# Mutating a nanobody against Vibrio thymidylate kinase

The site on this target, thymidylate kinase from Vibrio, posed a problem of mixed chemistry. Along a helix and its neighbouring strands and loops, hydrophobic side chains lay among acidic and basic ones. A binder had to cover nonpolar surface without stripping water from charges that it could not pair.

Target sequence: MTINELRVLYRSERLVEAIVEQADLDGQWVVEFRDNHGGMLALTDLQGEQRYYSDLDSASKSAMAVGFSQVRIESL

Starting nanobody: QLQLVESGGGLVQAGGSLRLSCTASGSTLWMGWFRQGPGKEREFVAVIFSISGSTYYVDSVKGRFTISRDNAKNTLYLQMNSLKSEDTAVYYCAAESLGDWLDMYWGKGTRVTVSS

Folding the sequences together gives this model.
């Protein structure tokens, strides 16, 4: 889901946690969101491909753009 | 101003089906359904995103409810199957217009009563 779509779910109180997760040891990160039923939703581009970030700060800023003031960091 | 008009509510027996409609007066970024049961807060049911066509459902309705849209009629649908007494609520159509990122627009609601 894109940031704009995830923002709708955030405002509808469907998202409970933002997670910035290390995707590999080469320093790439992904952003995911936990819904209030335990499901996980990936942050994607307009084509539906999961978006990768070269640093933690950029990934965290994208997670916060959805509406969260805090993010959970998961390292490998 | 975006206007939303719901229809299709009624009384139905448990296990039955009902189809809700909502006609929008303009273009939307997304359209969705919310509901408010007796003595409960308004809760999210389902959403369809206008550009991607992606859908999202609350777990309690997955596999029973289907959200869809007719772009030519600018009309949102909710097909409700295998209805349960806990689905009894006022169902509200909601949307965000293309030109307004901060405001949600609401219909007046349509009542659904599921009897045993």
């Amino acid at each position: 889901m894109t940031i704009n779509e995830l923002r709708v779910l955030y405002r509808s109180e469907r998202l409970v946690e933002a997670i910035v997760e290390q995707a590999d040891l080469d320093g790439q990160w992904v952003v995911e969101f936990r819904d209030n039923h335990g499901g996980m939703l990936a942050l994607t581009d307009l084509q539906g491909e999961q978006r990768y970030y070269s640093d933690l700060d950029s990934a965290s800023k994208s997670a916060m753009a959805v509406g969260f003031s805090q993010v959970r960091i998961e390292s490998l | 101003q975006l206007q939303l008009v719901e229809s299709g509510g009624g009384l139905v027996q448990a296990g039955g089906s009902l189809r809700l409609s909502c006609t929008a007066s303009g273009s939307t970024l997304w359209m969705g359904w919310f509901r408010q049961g007796p003595g409960k807060e308004r809760e999210f049911v389902a959403v369809i995103f206008s550009i991607s066509g992606s859908t999202y459902y609350v777990d309690s309705v997955k596999g029973r409810f289907t959200i869809s849209r007719d772009n030519a009629k600018n009309t949102l649908y909710l097909q409700m199957n295998s209805l349960k007494s806990e689905d009894t609520a006022v169902y509200y159509c909601a949307a965000e217009s293309l030109g307004d990122w901060l405001d949600m627009y609401w219909g007046k609601g349509t009542r659904v009563t599921v009897s045993s």

All structures and binding changes here were computed, and none was checked by experiment. Residues are numbered sequentially along each chain, not by an antibody scheme. Each mutant was made from the best design so far and compared with it.

## p.Ile51Glu

The predicted affinity of the p.Ile51Glu mutant came out ahead of the starting design's. The starting nanobody had no reliable placement on the target, whereas the mutant had one, with its CDR2 residue Glu51 grazing target Leu46. So marginal a contact did not explain the gain. The mutation was kept.

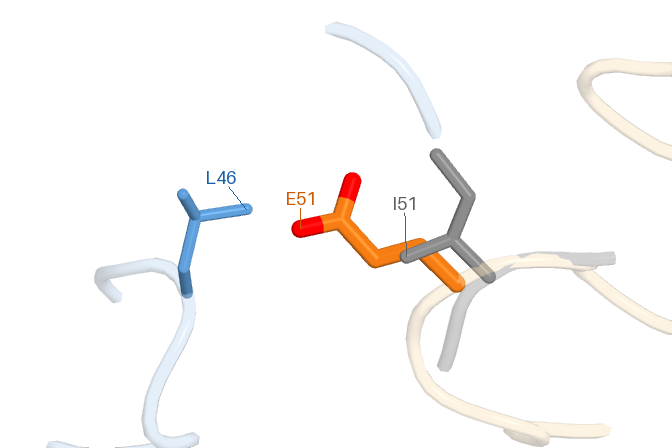
The p.Ile51Glu site, with the old side chain gray, the new one orange and target Leu46 blue. Each close-up shows one of several predicted models, with close polar atoms joined by dashes; the description keeps to bonds found in a majority of the models.

## p.Trp30Leu

In the calculation, p.Trp30Leu appeared to compromise binding severely. The binder's Trp30, in CDR1, had rested against target Val8, and with leucine no dependable complex emerged. The shorter, branched side chain may have fitted this part of the helix poorly. Trp30 stayed.

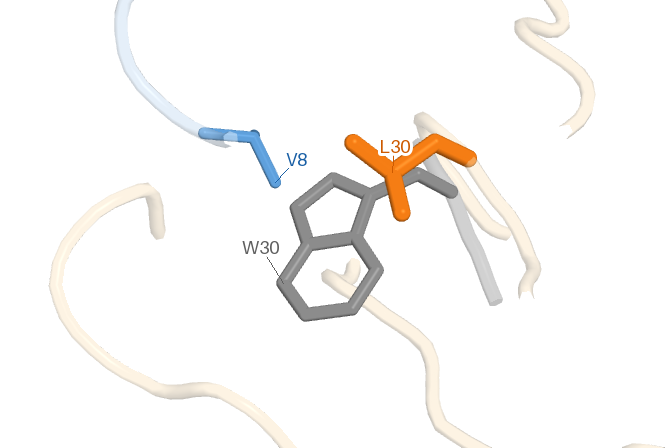
The p.Trp30Leu site beside target Val8.

## p.Ser54Gly, p.Tyr56Phe and p.Glu96Leu

The model suggested that p.Ser54Gly, p.Tyr56Phe and p.Glu96Leu together left affinity far lower than before. Binder Ser54 had brushed target Glu5, and binder Glu96 had formed a salt bridge with target Arg11. Binder Tyr56 had lain against target Leu9, Arg14, Asp35 and Leu41, hydrogen-bonding to Asp35. The mutant could not be placed reliably and was dropped. Lost polar partners were a plausible cause, though no single mutation could be blamed.

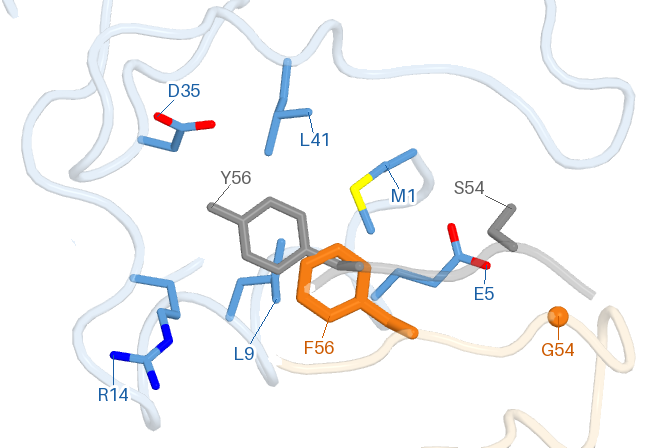
The p.Tyr56Phe and p.Ser54Gly sites with target Glu5, Leu9, Arg14, Asp35 and Leu41.

## p.Glu51Asp

According to the prediction, p.Glu51Asp made the binder worse at holding the target. Aspartate kept the charge on a side chain one methylene shorter, yet the binding mode became uncertain. Reach may have mattered, although Glu51 had only skimmed target Leu46. Glutamate was retained.

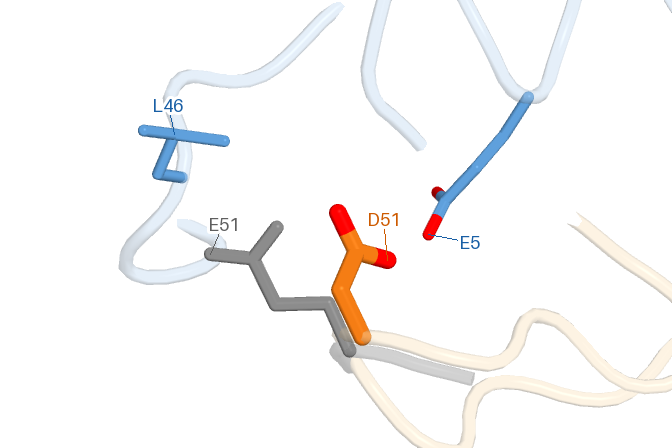
The p.Glu51Asp site with target Glu5 and Leu46.

## p.Leu29Phe

Set against the best design so far, p.Leu29Phe came out ahead in computed affinity. Binder Leu29 had made no lasting contact, but Phe29 lay against target Asn4, Glu5 and Val8. Its broad ring probably covered a stretch of helix that leucine had missed. Phe29 was carried forward.

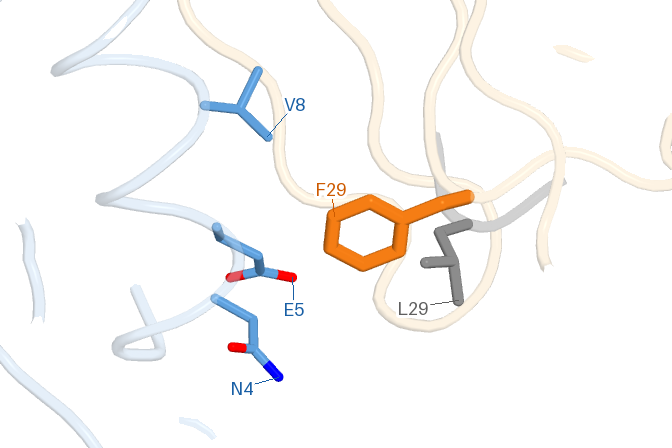
The p.Leu29Phe site with target Asn4, Glu5 and Val8.

## p.Ser52Asp

As modelled, p.Ser52Asp appeared to weaken binding greatly. Binder Ser52 had hydrogen-bonded to target Glu5, and the mutant found no convincing placement. Replacing a hydroxyl donor with a carboxylate probably set negative charge against negative charge. The mutation was discarded.

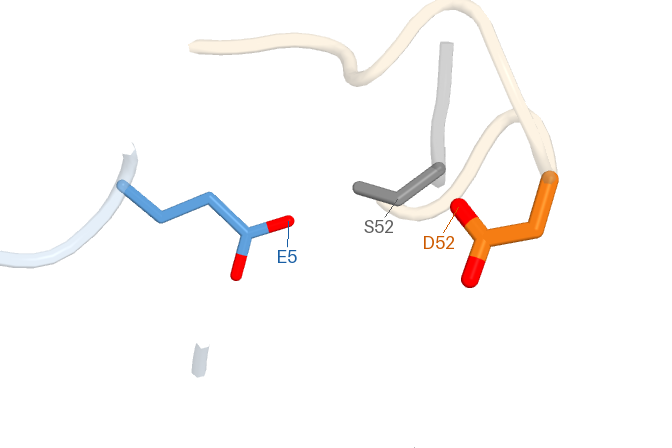
The p.Ser52Asp site beside target Glu5.

## p.Ser52Thr and p.Ser54Asn

The model suggested that p.Ser52Thr with p.Ser54Asn left affinity higher than before. Binder Thr52 preserved the hydrogen bond to target Glu5 and added packing against it. Binder Asn54 also bonded to and pressed against Glu5, which serine had only brushed. The pair seemed to enclose the glutamate more snugly, and both were kept, their separate shares unknown.

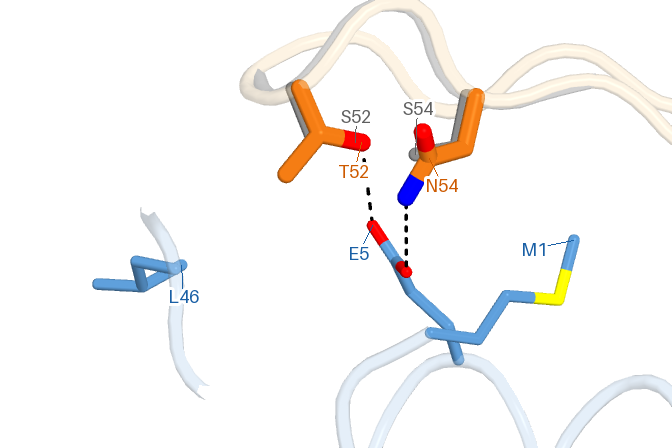
The p.Ser52Thr and p.Ser54Asn sites with target Met1, Glu5 and Leu46.

## p.Phe49Ser, p.Thr52Met and p.Tyr56Leu

According to the prediction, p.Phe49Ser, p.Thr52Met and p.Tyr56Leu made the binder much worse at holding the target. Binder Phe49 had covered target Glu5 and Val8, while binder Thr52 and Tyr56 had hydrogen-bonded to target Glu5 and Asp35, respectively. Removing rings and hydroxyls together may have been why no trustworthy complex remained. None was kept.

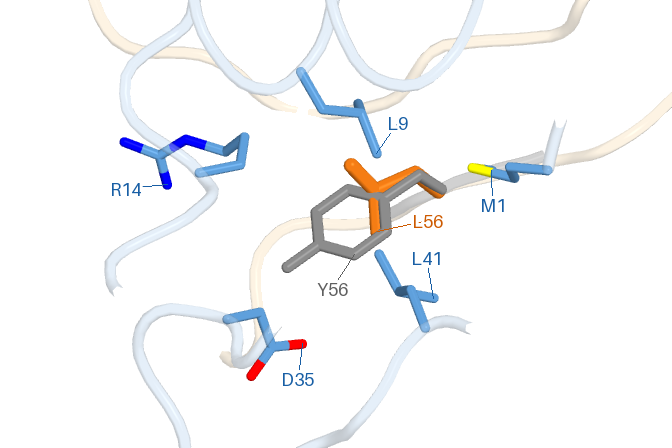
The p.Tyr56Leu site, laid onto the earlier design's pose, with target Leu9, Arg14, Asp35 and Leu41.

## p.Trp30Met

The predicted affinity of p.Trp30Met came out about even with the best design so far. Methionine leaned on target Val8 as tryptophan had, and binder Glu51 settled against target Leu46. A long, flexible, nonpolar chain could apparently replace the ring where leucine could not. With no clear gain, Trp30 stayed.

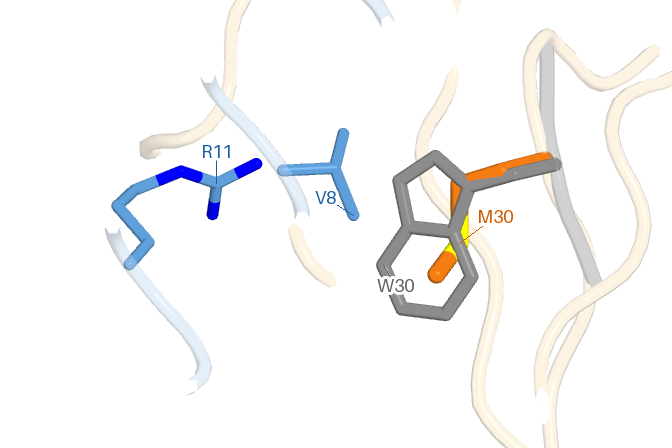
The p.Trp30Met site with target Val8 and Arg11.

## p.Val47Asn and p.Asn54Gly

In the calculation, p.Val47Asn with p.Asn54Gly appeared to damage binding badly. Binder Val47 had lightly touched target Leu9, and binder Asn54 had bonded to target Glu5. The mutant lacked a credible placement and was dropped. A polar amide near leucine, a lost donor or a loosened loop could each have contributed.

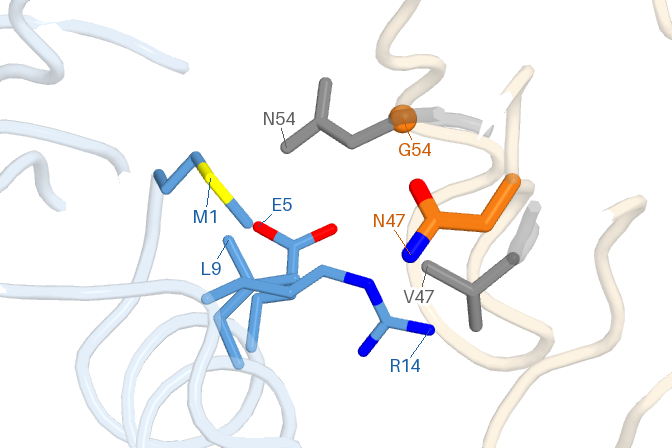
The p.Asn54Gly and p.Val47Asn sites with target Met1, Glu5, Leu9 and Arg14.

## p.Phe29Asn and p.Trp30Leu

The model suggested that p.Phe29Asn with p.Trp30Leu left affinity far lower. Binder Asn29 lost the ring's contacts with target Asn4, Glu5 and Val8, although binder Leu30 still met Val8. Elsewhere, binder Phe44 left target Ser12, and binder Glu96 lost its salt bridge to target Arg11. New packing, of binder Glu51 on target Leu46 and binder Trp101 on target Val8, evidently did not compensate. Both mutations were rejected.

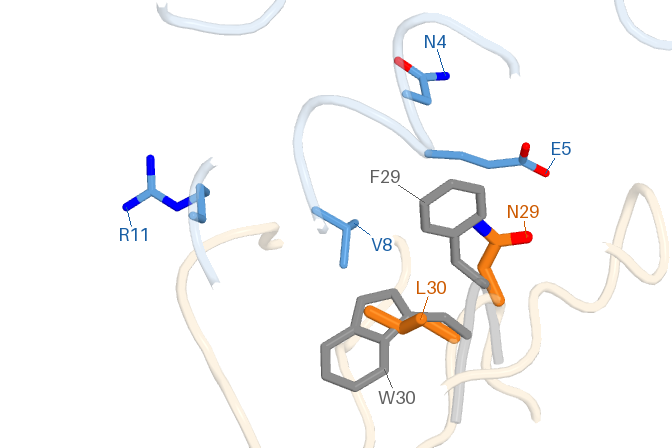
The p.Phe29Asn and p.Trp30Leu sites with target Asn4, Glu5, Val8 and Arg11.

## p.Trp101Leu

According to the prediction, p.Trp101Leu made the binder neither noticeably better nor worse at holding the target. Neither side chain at this CDR3 position engaged the target steadily, which probably explained the indifference. The mutant was set aside.

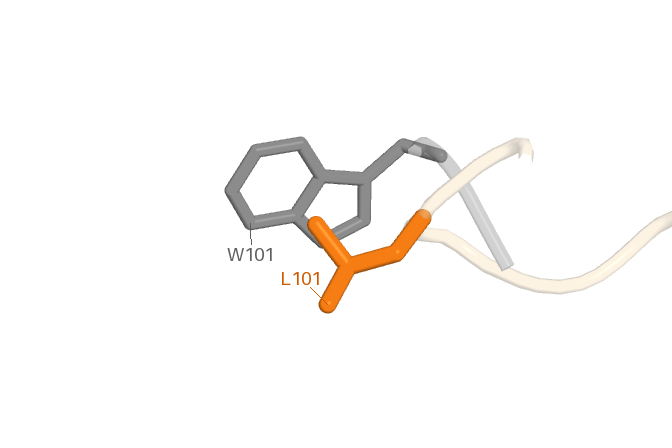
The p.Trp101Leu site, with no target residue close enough to draw.

## p.Leu98Ser

In computed affinity, p.Leu98Ser came out roughly level with the best design so far. Binder position 98, also in CDR3, made no persistent target contact as leucine or serine, so there was apparently little to lose. Leu98 remained.

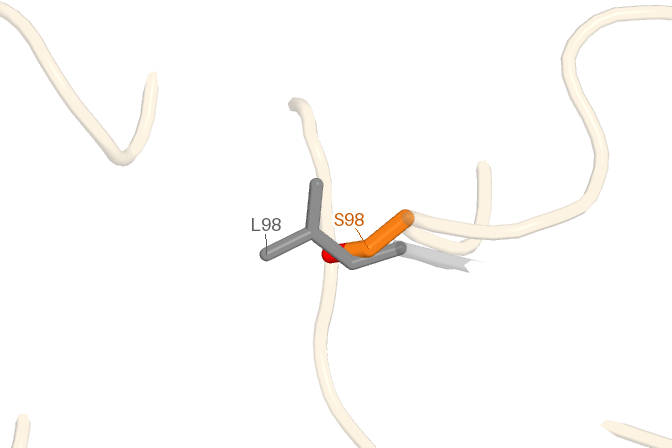
The p.Leu98Ser site, with no target residue within drawing range.

## p.Ser50Ile, p.Trp101Leu and p.Met104Arg

As modelled, p.Ser50Ile, p.Trp101Leu and p.Met104Arg together appeared to boost binding. None of the old side chains had held a steady target contact, nor did Ile50. Binder Leu101, however, now nestled against target Asn4 and made a backbone hydrogen bond to target Arg11. Binder Arg104 hydrogen-bonded to target Ser12, despite lying near the like charge of Arg11. Since p.Trp101Leu alone had seemed neutral, the gain probably required at least one of its companions. All three were carried forward.

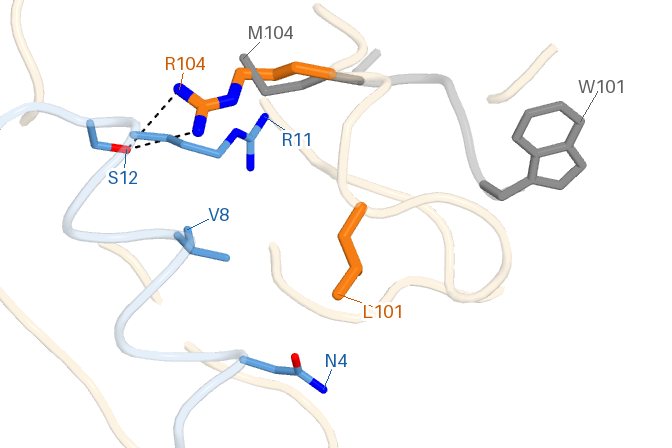
The p.Met104Arg and p.Trp101Leu sites with target Asn4, Val8, Arg11 and Ser12.

## p.Phe49Asn

The model suggested that p.Phe49Asn left affinity much lower than before. Binder Phe49 had spanned target Met1, Glu5 and Val8, and without it the complex became ill-defined. A small polar amide presumably could not replace that broad nonpolar face. Phe49 stayed.

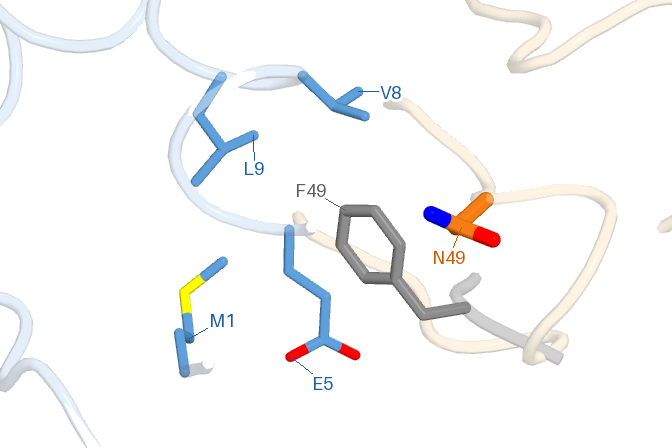
The p.Phe49Asn site with target Met1, Glu5, Val8 and Leu9.

## p.Trp30Lys

According to the prediction, p.Trp30Lys made the binder far worse at holding the target. Binder Trp30 had covered target Val8, whereas the mutant had no reliable binding mode. Lysine resembled the tolerated methionine in flexibility, so its charge, near target Val8 and Arg11, was the likely difficulty. It was discarded.

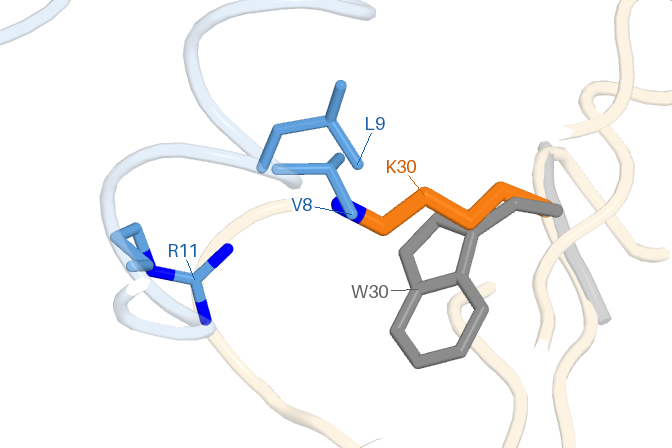
The p.Trp30Lys site, laid onto the earlier design's pose, with target Val8, Leu9 and Arg11.

## p.Leu98Ser in the new background

Set against the best design so far, p.Leu98Ser again came out about even in predicted affinity. Position 98 still had no stable target contact. The hydrogen bonds from binder Leu101 to target Arg11 and from binder Arg104 to target Ser12 disappeared, suggesting that they were not essential. The mutation was not adopted.

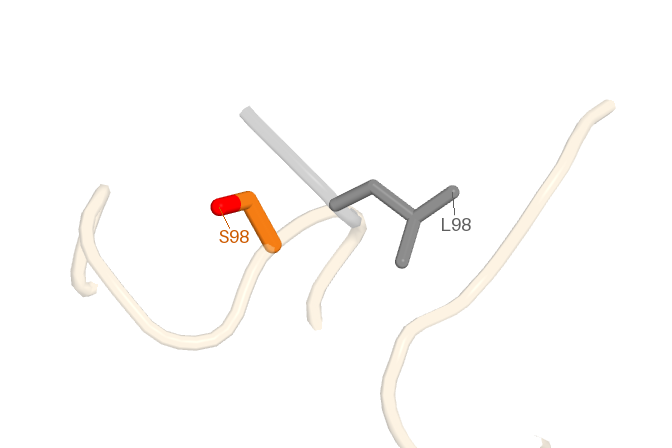
The p.Leu98Ser site, with no target residue near enough to show.

## The final design

The best design overall carried p.Leu29Phe, p.Ser50Ile, p.Ile51Glu, p.Ser52Thr, p.Ser54Asn, p.Trp101Leu and p.Met104Arg. It was predicted to bind far better than the start, through a confidently modelled interface.

Final sequence: QLQLVESGGGLVQAGGSLRLSCTASGSTFWMGWFRQGPGKEREFVAVIFIETGNTYYVDSVKGRFTISRDNAKNTLYLQMNSLKSEDTAVYYCAAESLGDLLDRYWGKGTRVTVSS

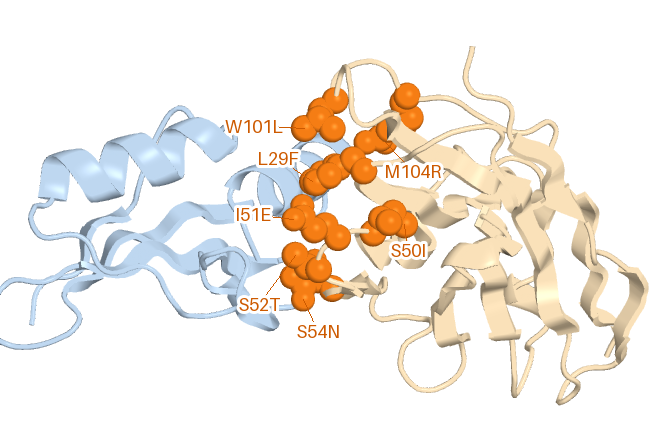
The whole final complex, with the target pale blue, the binder pale orange and the mutated side chains as orange spheres.

## What this target wanted from a binder

The predictions favored nonpolar cover around target Val8: aromatic rings at binder positions 29 and 49, and tryptophan or methionine at 30. Around target Glu5 they favored neutral hydrogen-bond donors, with binder Thr52 and Asn54 together. Glutamate was preferred at binder position 51, for unclear reasons, and Ile50, Leu101 and Arg104 were favored as a set.

Binder Tyr56 bonded to target Asp35 and binder Glu96 paired with target Arg11, though neither was mutated alone. Binder Phe44, against target Ser12 and Arg14, and binder Asp59, against target His37, went untested.

The predictions argued against aspartate at binder positions 51 and 52, leucine or lysine at 30, and trading the interface's aromatic rings for small polar side chains.